Scientist: The target is tRNA 5-methylaminomethyl-2-thiouridine synthase, with this sequence: MPRYFFHIDNHKPFRDDDGEELPDDNAAWREALRTLRTLESNLDPGQHWRLSVRGPRGPLFDITVDTARLG

The starting binder is this nanobody: QVQLVESGGGSVQAGGSLRLSCAASGNIRIFRTMGWFRQGPGKEREGVASINIDDGSTYYTDSVKGRFTISQDNAKNTIYLQMNSLKPEDTAMYFCAGRILPVKPLRSPKRAQYWGRGTQVTVSS

Predicted complex (target, then binder):
């Protein structure tokens, strides 16, 4: 199975050196979305989250969330 | 940003007990795994115990099995470490840790993304 690595950058970089064996790129995308979904209850205005997924051929997905209060 | 705050550390005689608490400033279910690490003087930080927040399955390092129990209270957004039959070698700074990546036992510090400031546990002989 291909191995995927999940990296989170929210002002303090974290790299998953162990990685996860997942069937394909679509499975890696679903895991990335699940990680974001579990974070939604703690998402406040003025935050920045970056979740990066690397696959066998290098960088694969990048999800960024920026929130702000405008009024 | 979620903060983890430990409490319950202190000094105790060998054979005694302590209960550590780690309160999350937000919903504990953002974590897939939470747990405890410790760092003794001159030693590297090591995994002690962890719990899968969804299904309650646990991991313990061998030196604490049968003496330490990890548990969770989702209503209070808190995990606990009950430490019984304490030994001088359990003396360390204890850190709460959280993992938001796919579930793994917290065997090493690289598996955690969130950390508390730590609480000191001192066991005197």
């Amino acid at each position: 199975m291909p191995r995927y690595f999940f990296h989170i950058d929210n002002h303090k970089p974290f790299r998953d050196d162990d990685g996860e064996e997942l069937p394909d790129d679509n499975a890696a995308w679903r895991e990335a979305l699940r990680t974001l979904r579990t974070l939604e209850s703690n998402l406040d205005p003025g935050q920045h989250w970056r979740l990066s997924v690397r696959g066998p051929r290098g960088p694969l997905f990048d999800i960024t969330v920026d929130t702000a209060r405008l009024g | 940003q979620v903060q983890l705050v430990e409490s319950g550390g202190g000094s105790v005689q060998a054979g005694g007990s302590l209960r550590l608490s780690c309160a999350a400033s937000g919903n504990i279910r953002i974590f897939r795994t939470m747990g405890w690490f410790r760092q003794g003087p001159g030693k590297e930080r090591e995994g002690v115990a962890s719990i899968n927040i969804d299904d309650g399955s646990t991991y313990y390092t061998d030196s604490v099995k049968g003496r330490f129990t990890i548990s969770q209270d989702n209503a209070k957004n808190t995990i606990y470490l009950q430490m019984n039959s304490l030994k001088p070698e359990d003396t360390a700074m204890y850190f709460c840790a959280g993992r938001i990546l796919p579930v793994k036992p917290l065997r090493s510090p690289k598996r955690a993304q969130y950390w508390g400031r730590g609480t000191q546990v001192t066991v005197s002989s």

Colleague: Every structure and every effect on binding here is a computer prediction, not a measurement.

Scientist: Numbering each chain sequentially, the first trial is Gly26Tyr in the binder's CDR1, where glycine only grazes the target's Asn42. What happens?

Colleague: It ranks about the same, so glycine stays. Tyrosine rests against the target's Asn42 and hydrogen-bonds to Asp44. Losses elsewhere, including the salt bridges from binder Lys104 to target Asp18 and Glu20, may offset that gain.

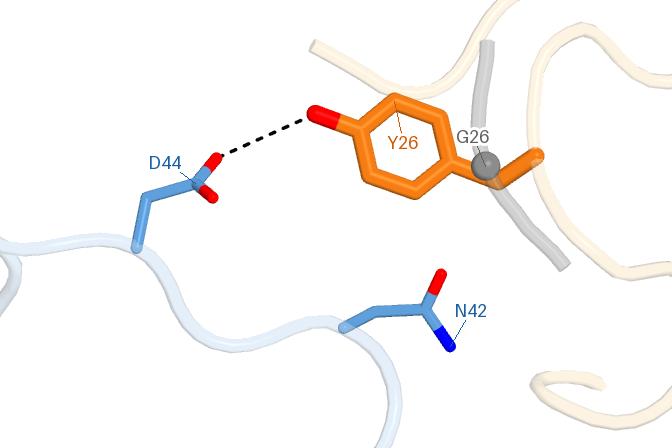
Gly26Tyr, with the old side chain in gray, the new one in orange, and target Asn42 and Asp44 in blue. Only one of the repeated predictions is pictured each time, with dashes for its possible hydrogen bonds; a bond that most other predictions lack is treated as absent in the text.

Scientist: In CDR3, Leu101 nestles against the target's Phe6, Ile8, Phe14 and Asp16. How does Leu101Phe fare?

Colleague: It ranks worse than the starting design. The variant cannot be placed reliably, so its contacts are unknown, but a rigid ring may be too bulky for this largely hydrophobic spot.

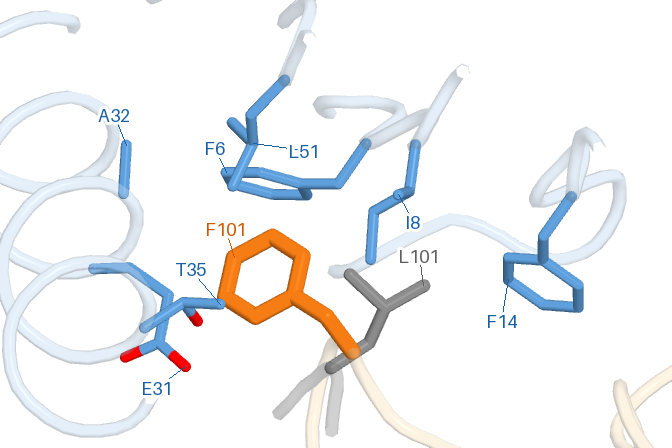
Leu101Phe among target residues including Phe6, Ile8 and Phe14.

Scientist: What about Asn27His in CDR1? The asparagine has a backbone hydrogen bond with the target's Asn42.

Colleague: The substitution is predicted to be tolerated, with no gain, and is not kept. Histidine makes no lasting contact, and binder Ile30 also leaves target Asn42, suggesting that these contacts contribute little.

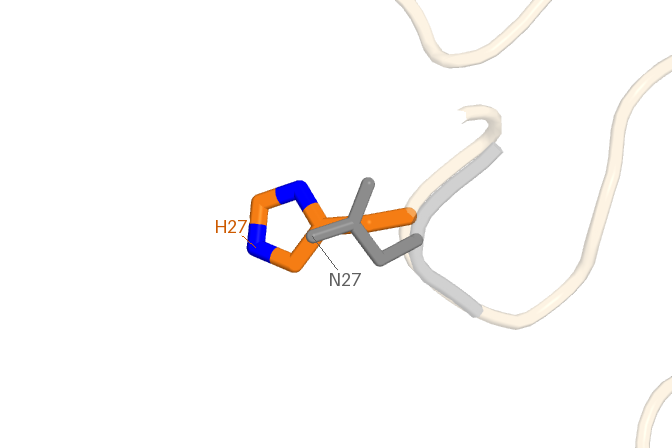
Asn27His, with the old binder overlaid on the new pose and no target residue near enough to draw.

Scientist: Leu101Asp puts a carboxylate where leucine meets the target's Phe6, Ile8, Phe14 and Asp16. What is the result?

Colleague: It comes out behind the starting design in the prediction, with no dependable binding geometry. Burying a charge among hydrophobic side chains is probably costly, especially beside the target's acidic Asp16.

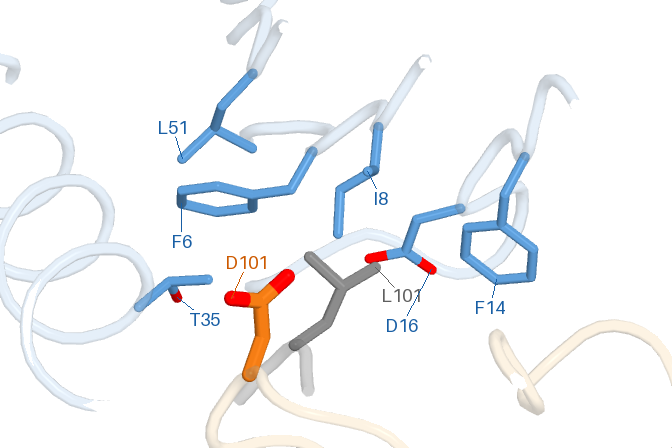
Leu101Asp laid onto the earlier design's pose, with target residues including Phe6, Ile8, Phe14 and Asp16.

Scientist: Next door, Pro102 lies against the target's Glu20 and Glu31. What does Pro102Leu do?

Colleague: That variant is predicted to bind more weakly, and its position on the target is uncertain. Proline restricts the backbone, so it may hold CDR3 in a useful shape, or leucine may simply not fit.

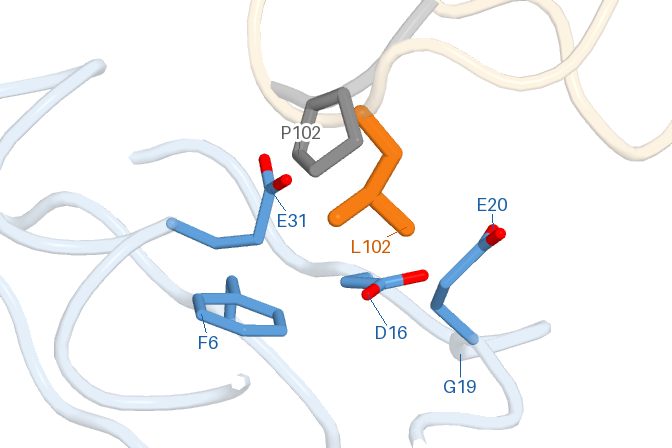
Pro102Leu with target residues including Phe6, Glu20 and Glu31.

Scientist: Pro105, also in CDR3, has no consistent contact with the target. How about Pro105Phe?

Colleague: This ranks better and becomes the best design so far. Phenylalanine makes no consistent contact either, but binder Asp54 gains a salt bridge to target Arg34, and binder Arg99 settles against target Phe14 and Asp16. Meanwhile, binder Asn27, Ile30 and Ile100 lose contact with target Asn42, Leu39 and Ile8, respectively. The benefit seems indirect, perhaps through a change in loop shape.

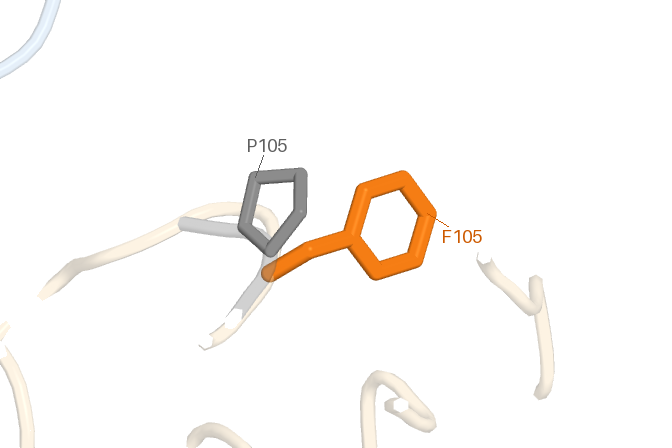
Pro105Phe, with the old binder overlaid on the new pose and no target residue within drawing range.

Scientist: With Phe105 in place, the next trial is Arg32Thr in CDR1. The arginine forms a salt bridge with target Glu31, hydrogen-bonds to Thr35 and leans on the like-charged Arg34.

Colleague: It is inferior by the score, so arginine stays. Threonine still touches target Arg34, and binder Ile30 and Ile100 gain contacts with target Thr38 and Ile8. Losing the salt bridge and hydrogen bond to the helix apparently outweighs those gains and any relief from repulsion.

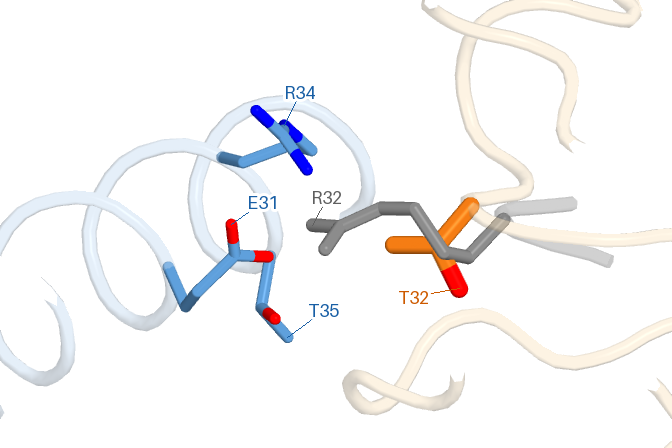
Arg32Thr beside target Glu31, Arg34 and Thr35.

Scientist: And Arg99Thr in CDR3? This arginine lies against the target's Phe14 and Asp16, forming a salt bridge with the latter.

Colleague: It comes out ahead in the prediction and is carried forward. Threonine has no stable target contact, but binder Ile100 gains a backbone hydrogen bond with target Thr35, while binder Leu101 and Val103 lose touch with target His7 and Glu20. A smaller residue may let the loop sit better against the helix, even at the cost of a salt bridge.

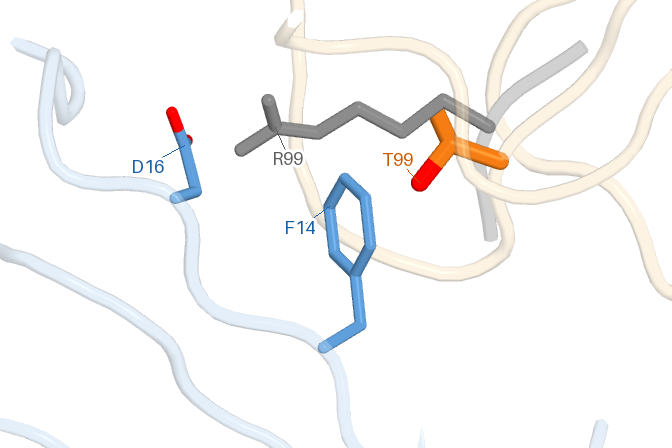
Arg99Thr beside target Phe14 and Asp16.

Scientist: The best design so far now carries Thr99 and Phe105, and its Leu101 touches target Phe6, Ile8 and Phe14. What does Leu101Phe do in this setting?

Colleague: It ranks far worse, and the prediction finds no trustworthy placement. Along with the earlier substitutions here, this suggests that the patch on the target's strands selects for size and shape as well as hydrophobicity.

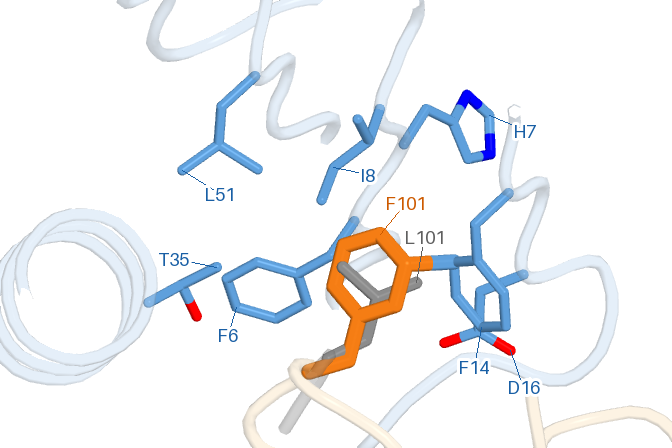
Leu101Phe with target residues including Phe6, His7, Ile8 and Phe14.

Scientist: The binder's Ile100 contacts target Ile8, Thr35 and Leu39, and has that backbone hydrogen bond with Thr35. What follows from Ile100Lys?

Colleague: It is predicted to be severely damaging. The geometry is too uncertain to read new contacts, but lysine would probably bring an unpaired charge into a mostly nonpolar site between strand and helix.

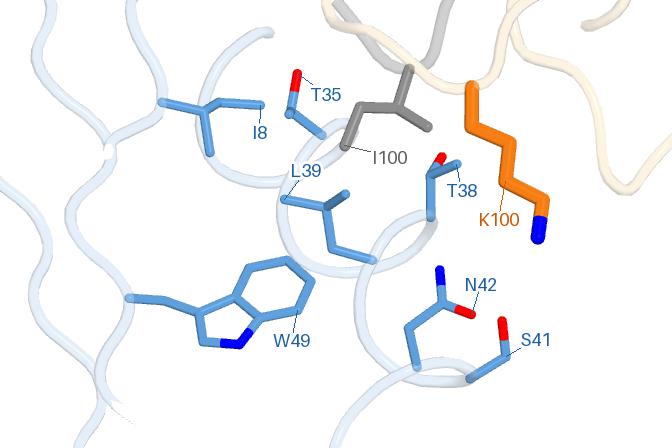
Ile100Lys among target residues including Ile8, Thr35 and Leu39.

Scientist: Further along CDR3, Lys110 makes a salt bridge with the target's Asp18. How does Lys110Asn compare?

Colleague: It comes out level with the best design so far and is not adopted. Asparagine only brushes target Phe14 and Asp18, so this salt bridge, taken alone, looks dispensable.

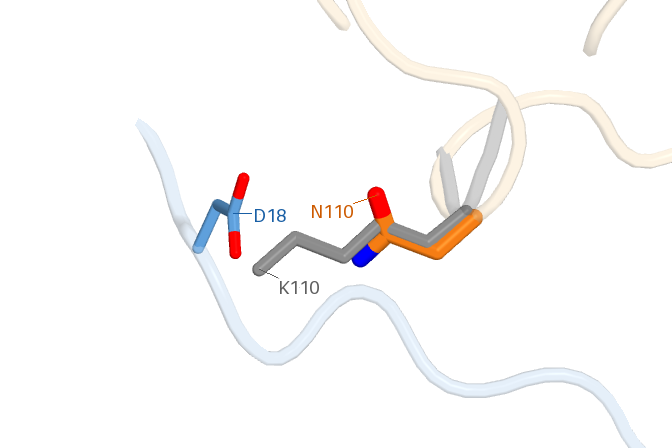
Lys110Asn beside target Asp18.

Scientist: Its neighbour Arg111 forms salt bridges with target Asp16, Asp18 and Glu20, and hydrogen-bonds to the backbone of Gly19. What about Arg111His?

Colleague: The variant is predicted to bind far more weakly. Histidine rests on target Phe14 and Asp16 without those polar bonds. Binder Lys110 also trades its bridge to target Asp18 for contact with Phe14, which binder Gln113 leaves. Shorter and mostly uncharged, histidine probably cannot satisfy this acidic stretch as arginine does.

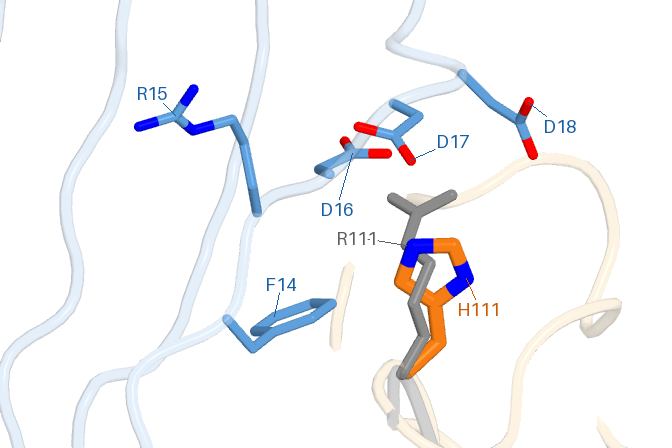
Arg111His, with the old binder overlaid on the new pose, beside target residues Phe14 through Asp18.

Scientist: Ile100Val trims the side chain that meets the target's Ile8, Thr35 and Leu39. Where does it rank?

Colleague: About the same, and isoleucine is retained. Valine keeps the backbone hydrogen bond with target Thr35 but loses the packing. Given the lysine result, staying nonpolar and compact may matter more here than filling the space completely.

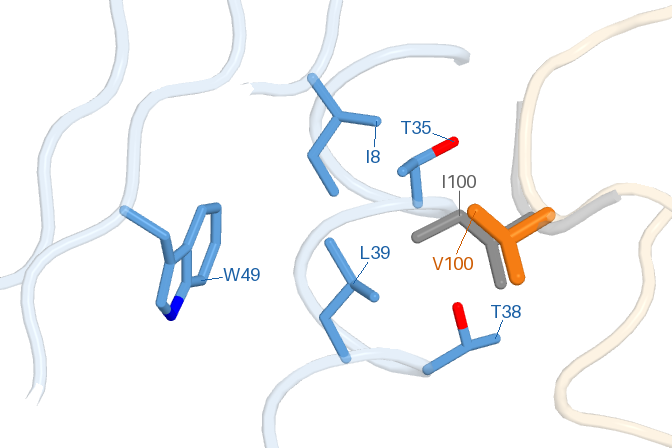
Ile100Val with target residues including Ile8, Thr35 and Leu39.

Scientist: In CDR2, Asp54 now makes only glancing contact with the target's Arg34. What does Asp54Ser change?

Colleague: It is predicted to be neutral, so aspartate stays. Serine hydrogen-bonds to target Arg34, while binder Arg111 loses its salt bridge to target Asp18. These changes may cancel, or both may be minor.

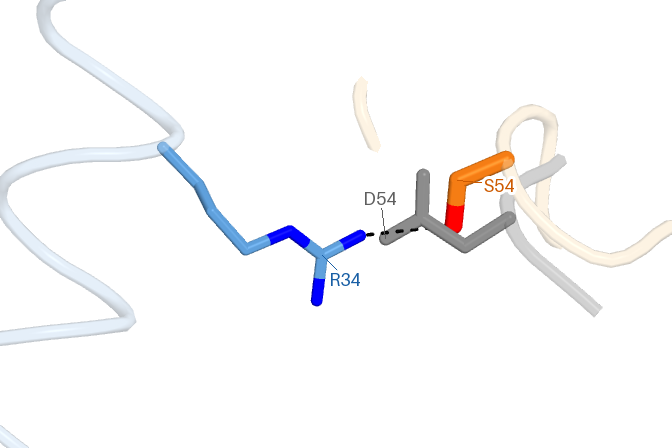
Asp54Ser beside target Arg34.

Scientist: Back in CDR3, Ala112 just skims the target's Phe14. How does Ala112Arg do?

Colleague: It falls far behind in the prediction. The arginine forms a salt bridge with target Asp9, but binder Lys110 and Arg111 both lose theirs with target Asp18. Either bridge alone is lost without harm in other trials, so the cause may be their joint loss, or a bulky residue displacing the loop.

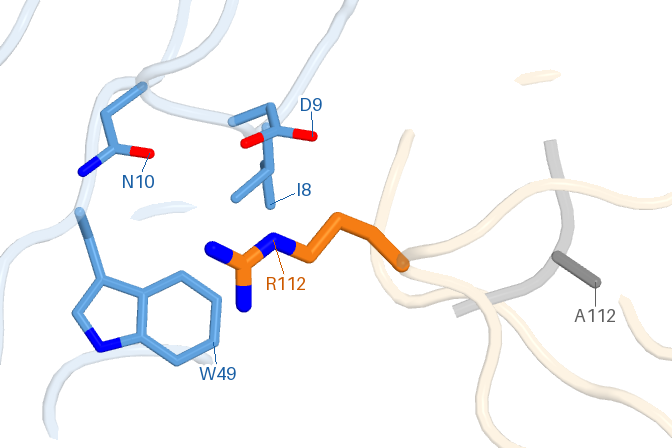
Ala112Arg, with the old binder overlaid on the new pose, near target Ile8, Asp9, Asn10 and Trp49.

Scientist: Ile28 in CDR1 has no persistent contact with the target. What comes of Ile28His?

Colleague: It is predicted to be advantageous and is kept. Histidine has no persistent contact either, and binder Arg111 loses its salt bridge to target Asp18. The contacts do not explain the improvement.

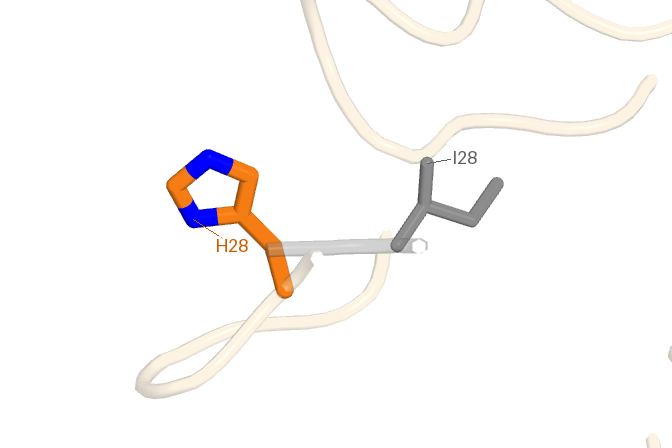
Ile28His, with the old binder overlaid on the new pose and no target residue close enough to show.

Scientist: Which design is best overall?

Colleague: The one combining Ile28His, Arg99Thr and Pro105Phe. It ranks far better than the starting design, though confidence in its predicted interface is moderate.

Its sequence is: QVQLVESGGGSVQAGGSLRLSCAASGNHRIFRTMGWFRQGPGKEREGVASINIDDGSTYYTDSVKGRFTISQDNAKNTIYLQMNSLKPEDTAMYFCAGTILPVKFLRSPKRAQYWGRGTQVTVSS

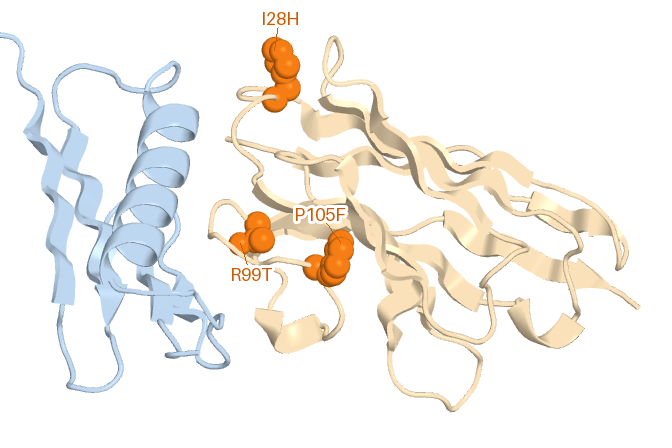
The final complex, with the target in pale blue, the binder in pale orange, and the substituted His28, Thr99 and Phe105 side chains as orange spheres.

Scientist: So what does this target want from a binder?

Colleague: The predictions favor an interface carried mainly by CDR3. Leucine at binder position 101 suits the target's Phe6, Ile8 and Phe14, flanked by isoleucine or valine at binder position 100 and proline at 102. They also favor arginine at binder position 111, facing target Asp16 and Glu20, and at 32, reaching Glu31 and Thr35 on the target's helix.

The preferred His28, Thr99 and Phe105 make no stable target contact, so binder positions beside the interface matter too. Binder positions 26, 27, 54 and 110 tolerate the substitutions tried, without benefit.

In the binder, the predictions argue against phenylalanine or aspartate at 101, lysine at 100, leucine at 102, threonine at 32, histidine at 111 and arginine at 112. A salt bridge alone is a poor guide: the design ranks better without the one from Arg99, and far worse despite the one from Arg112.